# Editing a helical minibinder against a GIY-YIG nuclease family protein

A tryptophan on a strand, with methionine, histidine and lysine side chains nearby, marked the site on the target, a GIY-YIG nuclease family protein from Thiolapillus sp. All structures and binding effects described here were computed, and none was measured in an experiment.

Target sequence: MSLLYHPSTIRVRKIILSNWSLLQARTEVAKIFSRPPLIAYKRDTNIRDMLVRSKLRQPATRTPGTTPCNQEKCKTCPFICTNVSIKGPKSKMNITKQFNCQTYNIVYVIHCTKCAKLYIGETGRTLDTRFKEHLADIKHHRDKPVANHFNQAGHSIHNIRVKGLWLLFTDNASDRKDMESHLIDKLGSRRPGGINENYCFTVLSS

Starting binder sequence: NDEAEEFQQPLNIFRAIYKEAPSNKEILRALIKILKELIDVVEEALKSSGGSSAEMDIVEFDMQDLKDQIKDRLEELEREQ

In silico complex, binder last:
């Protein structure tokens, strides 16, 4: 039998167990659980805890959100939105990953400043490369969701803003599309409340 | 995926706790602390595996999202005193 012990699952259980007694002492938590949860496999004895937490306290230099790359030829920089929050019809989210115009393997959002509608997309290429395709689609009046939206009356390229939403660790198109779908569902960016096409089961009469 | 499911289980529990006790500041602080630690573990797992599934990325996002919701709620409660 091959054991697939991932060190992270052991650490998850330790985190839960070391904090569980604190949570379980609360009356509100006790109402939820008539028995210890399955996660709490810890036997009675507490390992003398592992207060080995190092103080790796150094100033966080990580800035979430999207920043312009400021390269002289970049046509995407003027459209970058640096705001770290985004609101959609169903909910809002905060952006916790770091991006610029040259970041790749991402899920991104296009925001319309005229009507607040969102388009969520994915790309295995850079944000810049993908966004320029959207601009070309608009310029050439292609029958695409983003182009159709920004070419309608009362809209223009002055209404376009773009930023990253999620940076994936795996460079796998299936994984990016799964994350894209998750964020589309979370924010509610499908028509009619957003710009994304609606691919639900209502497409056919079945 | 067994690994993502092991992270999903605590996430579901913490959602239930938050739903039951959305105004208990001590519980909210504990949940935020635990979620911060879990997010660190998930990020390390993603980095070290080099090829974990989309389920792990989704779990990390959902943990971040829950933590942010609870932080917003805690701030609201602290303003009300």
């Amino acid at each position: 039998m091959s054991l697939l012990y991932h060190p992270s699952t052991i650490r998850v259980r330790k985190i839960i167990l070391s904090n569980w007694s604190l949570l379980q002492a609360r009356t509100e938590v006790a109402k939820i659980f008539s028995r210890p949860p399955l996660i709490a496999y810890k036997r009675d004895t507490n390992i003398r805890d592992m207060l080995v937490r190092s103080k790796l306290r150094q100033p966080a230099t990580r800035t979430p959100g999207t920043t312009p790359c400021n390269q002289e030829k970049c046509k995407t920089c003027p459209f970058i939105c640096t705001n770290v929050s985004i609101k959609g019809p169903k909910s809002k989210m905060n952006i916790t990953k770091q991006f610029n115009c040259q970041t790749y393997n991402i899920v991104y959002v296009i925001h319309c400043t005229k009507c607040a509608k969102l388009y969520i997309g994915e790309t295995g290429r850079t944000l810049d490369t993908r966004f320029k395709e959207h601009l070309a689609d608009i310029k050439h009046h292609r029958d695409k969701p983003v182009a159709n939206h920004f070419n309608q009356a009362g809209h223009s390229i002055h209404n376009i803003r773009v930023k990253g939403l999620w940076l994936l660790f795996t460079d796998n198109a299936s994984d990016r599309k799964d994350m894209e779908s998750h964020l589309i569902d979370k924010l509610g960016s499908r028509r009619p409340g957003g710009i994304n096409e609606n691919y639900c089961f209502t497409v056919l009469s079945s | 995926n067994d690994e993502a499911e092991e992270f999903q289980q605590p996430l579901n529990i913490f959602r239930a706790i938050y739903k039951e006790a959305p105004s208990n500041k001590e519980i909210l602080r504990a949940l935020i602390k635990i979620l911060k630690e879990l997010i660190d573990v998930v990020e390390e797992a993603l980095k070290s595996s080099g090829g974990s599934s989309a389920e792990m990325d989704i779990v990390e996002f959902d943990m971040q999202d829950l933590k942010d919701q609870i932080k917003d709620r805690l701030e609201e409660l602290e303003r009300e005193q």

The 81-residue binder had three helices. The first two lay mainly along the target's N-terminal region, while the third crossed that tryptophan, Trp166. Each step edited the working design, meaning the best one up to that point.

## Step 1: Glu6→Thr

For binding to the target, Glu6→Thr was predicted to be about neutral. In helix 1, the glutamate had rested against target Thr9 and formed a salt bridge with Arg13. The shorter threonine gave up that bridge but hydrogen-bonded to Thr9 and touched Val12, while binder Val41 lost contact with target Ser8. Gains and losses may have cancelled, and Glu6 stayed.

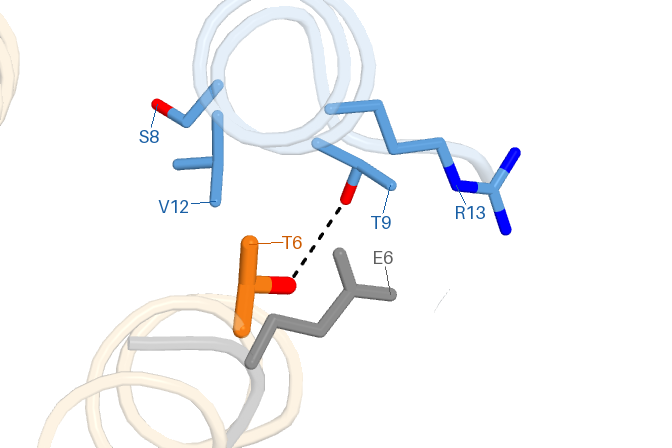
Glu6→Thr, with the old side chain in gray, the new one in orange and target Ser8, Thr9, Val12 and Arg13 in blue. Dashes in these pictures mark polar contacts in a single prediction; the text goes by what most predictions agree on, which may be fewer bonds.

## Step 2: Glu26→Gln

In the model, Glu26→Gln appeared to leave the binder better at binding the target. This helix 2 residue still lay against target Arg26, but a hydrogen bond replaced the salt bridge. A neutral amide costs less to strip of water than a carboxylate, which may have outweighed the lost charge attraction. Gln26 entered the working design.

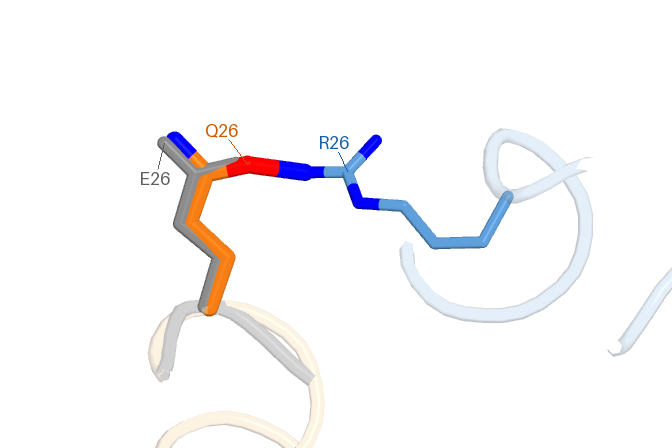
Glu26→Gln beside target Arg26.

## Step 3: Ile27→Ala/Leu46→Glu/Glu60→Lys

Compared with the working design, the Ile27→Ala/Leu46→Glu/Glu60→Lys variant was predicted to bind far worse. It could not be placed reliably, so only the old contacts offered clues. In helix 2, Ile27 had touched target Arg26 and Val29, and Leu46 had met Phe169. In helix 3, Glu60 had lain against target Trp166 and paired with Lys97, which a lysine could repel. Lost hydrophobic contact and reversed charge were both plausible causes, and the edits were dropped.

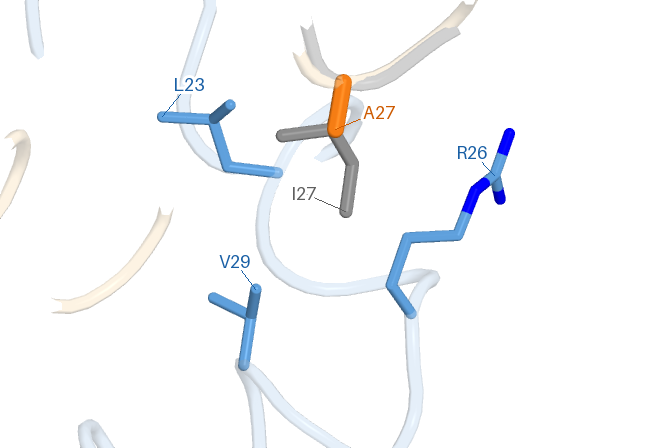
Ile27→Ala laid onto the earlier design's pose, with target Leu23, Arg26 and Val29.

## Step 4: Asn24→Asp

Asn24→Asp was detrimental to predicted binding. In the loop after helix 1, the asparagine had leaned on target Arg26. An aspartate can pair with arginine, but here it only grazed the side chain, suggesting that contact was lost with no salt bridge in return. The working design was unchanged.

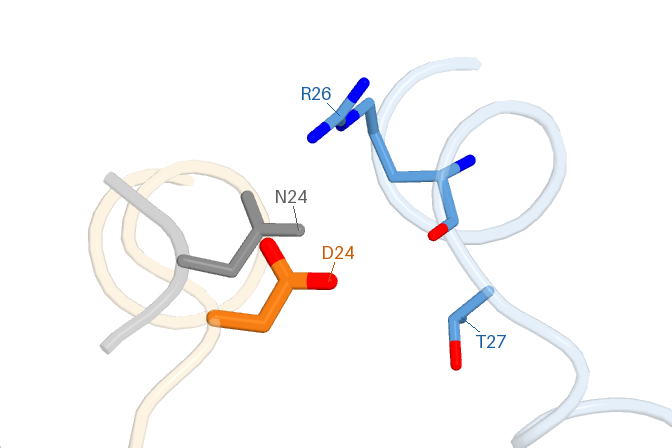
Asn24→Asp with target Arg26 and Thr27.

## Step 5: Glu6→Gln/Asp57→Ile/Ile58→Thr

As modelled, Glu6→Gln/Asp57→Ile/Ile58→Thr left the binder far worse at binding, and no trustworthy arrangement of the complex emerged. In helix 3, Asp57 had hydrogen-bonded to target Trp166, something an isoleucine side chain cannot do. Ile58 had covered target Met179 and His182, where threonine would offer less nonpolar surface. Gln6 also removed the charge that paired with target Arg13. Any of these might have contributed, and none was kept.

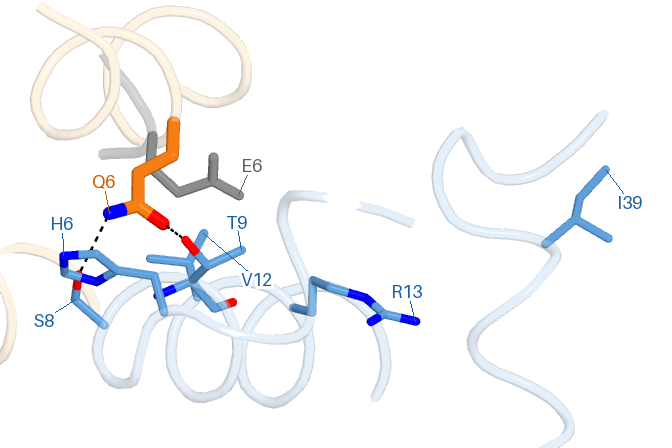
Glu6→Gln laid onto the earlier design's pose, with target His6, Ser8, Thr9, Val12, Arg13 and Ile39.

## Step 6: Gln9→Tyr/Phe61→Leu/Asp65→Glu

Against the working design, the computed binding of Gln9→Tyr/Phe61→Leu/Asp65→Glu was judged worse. Phe61, in helix 3, had spanned target Met93, Trp166, Met179, His182, Leu183 and Lys186, whereas leucine reached only Trp166 and Met179. Tyr9 gained contact with target Leu22, and Glu65 preserved the salt bridge to Lys186. Thinner packing at position 61 was a possible cause, although the binder also sat differently. The variant was set aside.

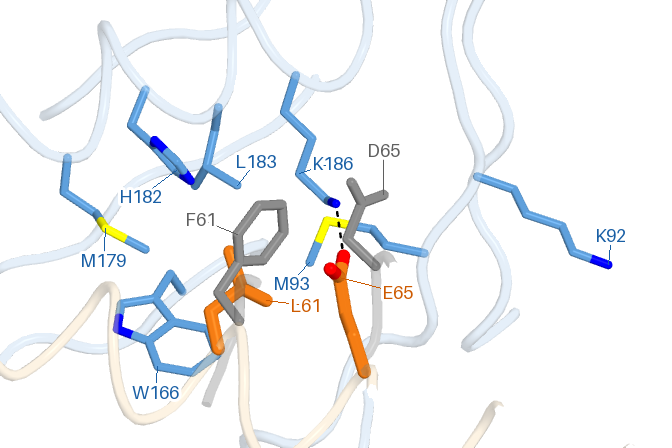
Phe61→Leu/Asp65→Glu with target Lys92, Met93, Trp166, Met179, His182, Leu183 and Lys186.

## Step 7: Glu20→Asp/Asp57→Asn/Phe61→Asp

For binding to the target, Glu20→Asp/Asp57→Asn/Phe61→Asp was predicted to be beneficial. Asp61 still touched target Trp166 and Met179, formed a salt bridge with Lys186 and hydrogen-bonded to His182, which binder Asp62 released. Asn57 kept the hydrogen bond to target Trp166 and moved its packing from Leu168 to Trp166 and Met179. In helix 1, Asp20 lost touch with target Glu28 and Ile32.

Polar contacts may have compensated for the missing ring, but no edit could be credited alone. All three were carried forward.

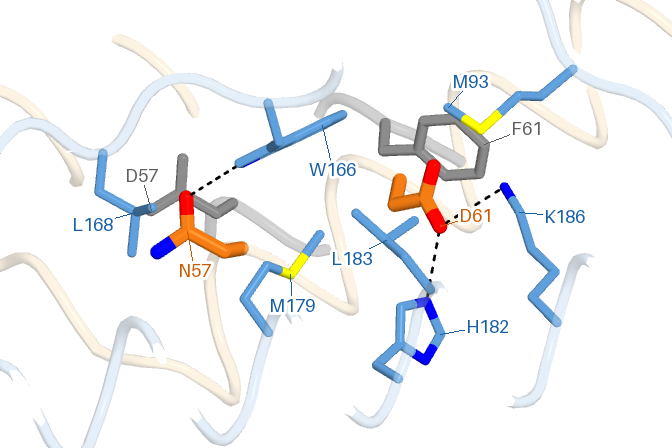
Asp57→Asn/Phe61→Asp with target Met93, Trp166, Leu168, Met179, His182, Leu183 and Lys186.

## Step 8: Ile13→Leu/Ala30→Thr/Asp68→Ser

In the model, Ile13→Leu/Ala30→Thr/Asp68→Ser seemed to leave binding no better or worse. Leu13 in helix 1 reached target Phe33 and Pro37, although binder Ile17 lost Phe33. Thr30 in helix 2 met target Asn19, Leu22 and Leu23, and Ser68 in helix 3 retained the hydrogen bond to Asn94. The added contacts brought no evident benefit, and the edits were not adopted.

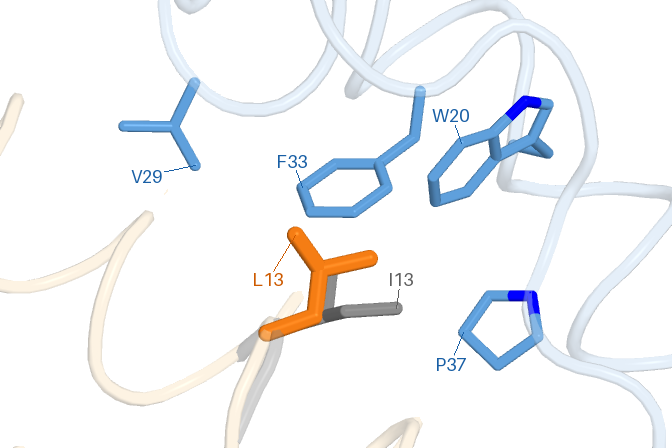
Ile13→Leu, with the old binder laid onto the new pose, near target Trp20, Val29, Phe33 and Pro37.

## Step 9: Ala54→Ser

Set against the working design, Ala54→Ser was predicted to bind far worse. Early in helix 3, the alanine had nestled against target Asp175 and Asp178, with a backbone hydrogen bond to Asp175. Serine held no lasting contact, and the binder shifted, separating its Phe14 from target Ile16 and its Asn57 from Met179. This close approach may have had no room for a hydroxyl. Ala54 stayed.

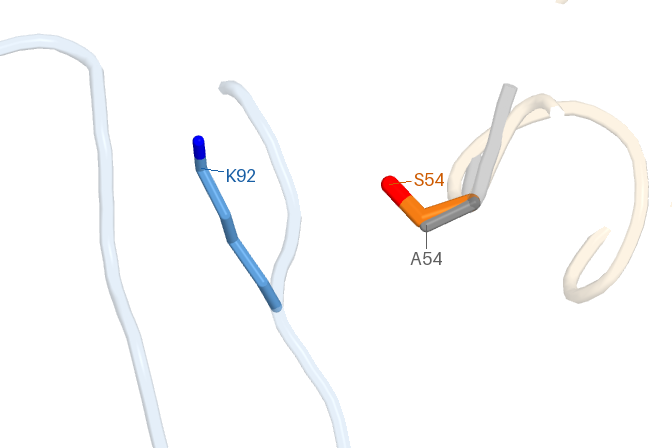
Ala54→Ser, with the old binder laid onto the new pose and target Lys92 drawn.

## Step 10: Phe7→Tyr/Ile27→Ala/Asp68→Pro

Phe7→Tyr/Ile27→Ala/Asp68→Pro was strongly detrimental to modelled binding, and the binder's placement became uncertain. By now Phe7 had no stable target contact and Ile27 only brushed target Val29, while Asp68 hydrogen-bonded to Asn94. Proline would remove that bond and could distort helix 3, making it a reasonable suspect, though Ile27→Ala had also featured in the large loss at step 3. The edits were discarded.

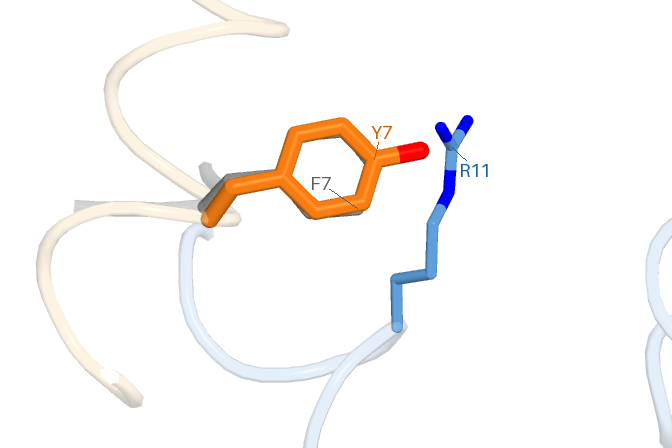
Phe7→Tyr laid onto the earlier design's pose, with target Arg11.

## Step 11: Asn24→Asp/Asp61→Trp/Asp72→Trp

In the model, Asn24→Asp/Asp61→Trp/Asp72→Trp appeared to improve binding. The broad indole of Trp61 covered the whole patch that phenylalanine once had, including target Met93 and Leu183. Further along helix 3, Trp72 lay against target Lys92 in place of a salt bridge. The binder shifted, its Asp62 regaining the bond to target His182 and its Asp65 losing the bridge to Lys186.

Asp24 now formed the salt bridge with target Arg26 that it had missed in step 4, so its value may have depended on the pose. The edits joined the working design together, their separate contributions unresolved.

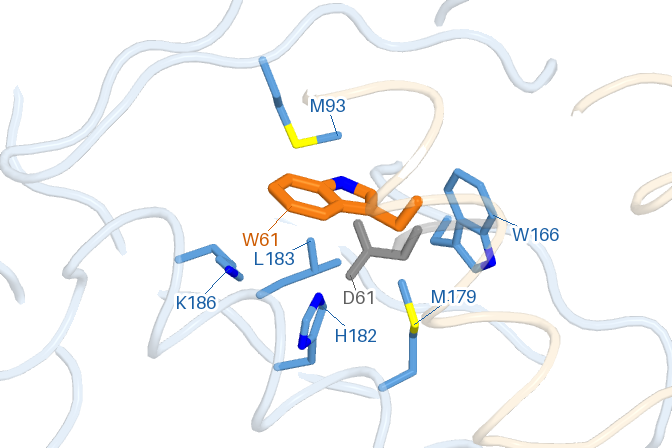
Asp61→Trp with target Met93, Trp166, Met179, His182, Leu183 and Lys186.

## Step 12: Gln64→Asp

Compared with the working design, Gln64→Asp was judged far worse in predicted binding. The glutamine had extended from helix 3 to target Thr96, and the variant yielded no dependable pose. Aspartate may have been too short, or its charge unwelcome on an already acidic helix, but the old contact alone did not explain so large a loss. Gln64 was retained.

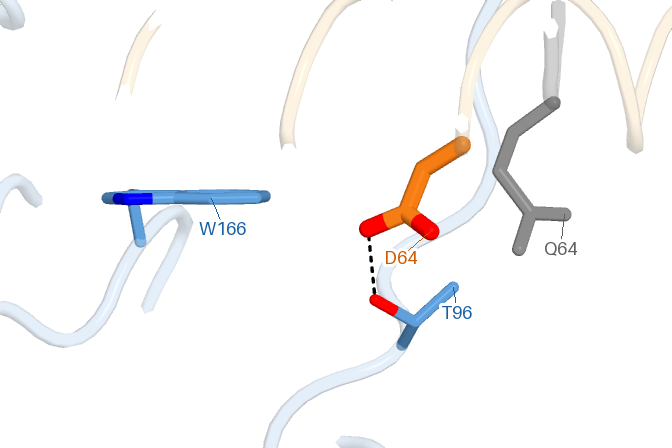
Gln64→Asp with target Thr96 and Trp166.

## Step 13: Trp61→Asp

For binding to the target, Trp61→Asp was computed to be highly detrimental. The aspartate left the patch around target Trp166 and touched only Thr96. As the binder moved, its Glu43, Lys47 and Ser52 parted from target Lys97, Phe169 and Thr170 respectively, and its Arg15 approached the like charge of Lys97.

This single edit suggested that the indole anchored the current pose. Aspartate had been part of an improvement in step 7, so its effect probably depended on the surrounding sequence. Trp61 stayed.

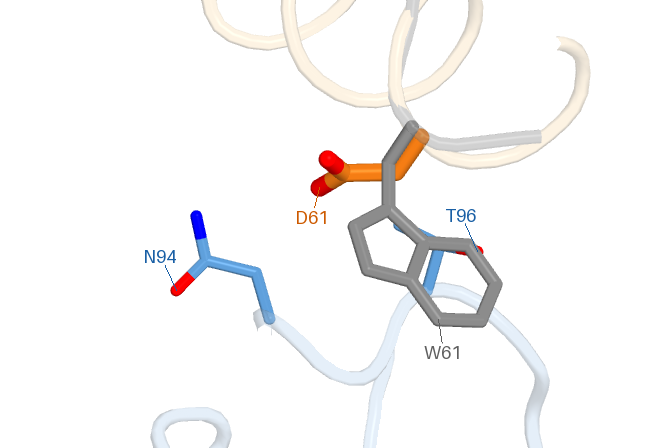
Trp61→Asp, with the old binder laid onto the new pose, near target Asn94 and Thr96.

## Step 14: Gln9→Arg/Glu43→Ile/Ser52→Thr

As modelled, Gln9→Arg/Glu43→Ile/Ser52→Thr left the binder much worse at binding. Ile43 in helix 2 could not keep the salt bridge to target Lys97. In the following loop, Thr52 lost serine's hydrogen bond to target Thr170 and merely skimmed Asp175. Binder position 9 made only glancing contact either way. The lost polar links were the likelier cause, and the variant was dropped.

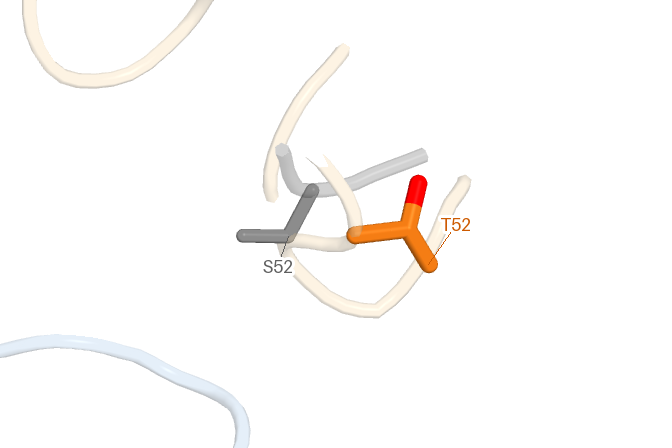
Ser52→Thr, with the old binder laid onto the new pose and no target residue close enough to draw.

## Step 15: Ile27→Phe/Leu31→Tyr/Leu38→Phe

Against the working design, Ile27→Phe/Leu31→Tyr/Leu38→Phe was predicted to bind worse. Along helix 2, Phe27 met target Leu22 and Arg26 as isoleucine had, Tyr31 found no steady partner, and Phe38 reached Ile16 as well as Val12 and Ile15. Meanwhile binder Phe14 lost target Ile16, and binder Asp62 lost its bond to His182. The larger rings may have disturbed the existing fit, and they were not kept.

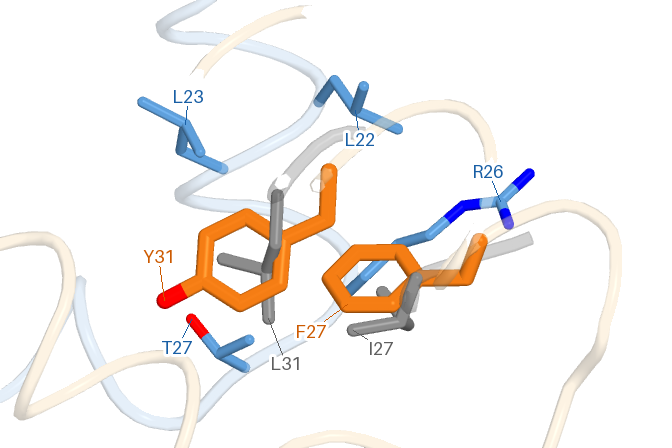
Ile27→Phe/Leu31→Tyr with target Leu22, Leu23, Arg26 and Thr27.

## The final design and what the target favored

The best design came from step 11 and was predicted to bind far better than the start, with a confidently modelled interface. It carried Glu20→Asp/Asn24→Asp/Glu26→Gln/Asp57→Asn/Phe61→Trp/Asp72→Trp.

Final binder sequence: NDEAEEFQQPLNIFRAIYKDAPSDKQILRALIKILKELIDVVEEALKSSGGSSAEMNIVEWDMQDLKDQIKWRLEELEREQ

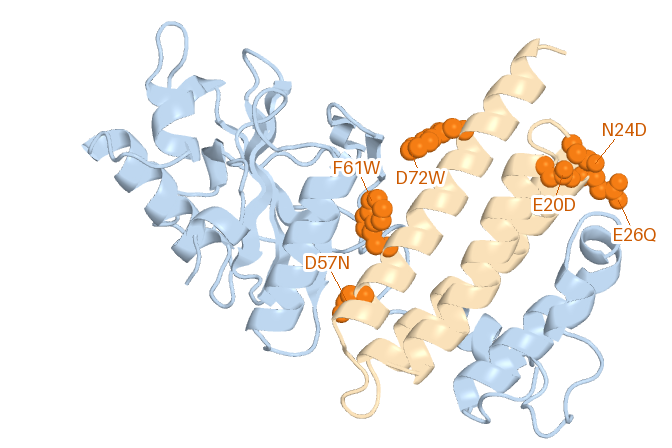
The final complex, with the target in pale blue, the binder in pale orange and side chains that differ from the start as orange spheres.

The predictions favored a binder anchored through helix 3, with tryptophan at position 61 against the target's Trp166 patch, a small alanine at 54 beside Asp175 and Asp178, and glutamine at 64 reaching Thr96. In helix 2, they preferred glutamine to glutamate at 26. Combined edits gave less direct support to a hydrogen-bonding side chain at binder position 57, glutamates at 43 and 60 for target Lys97, serine at 52, and aliphatic side chains at 27, 38, 46 and 58.

They disfavored serine at 54, aspartate at 64 and, in the final sequence, aspartate at 61. More tentatively, they argued against proline within helix 3 and against loading helix 2 with aromatic rings.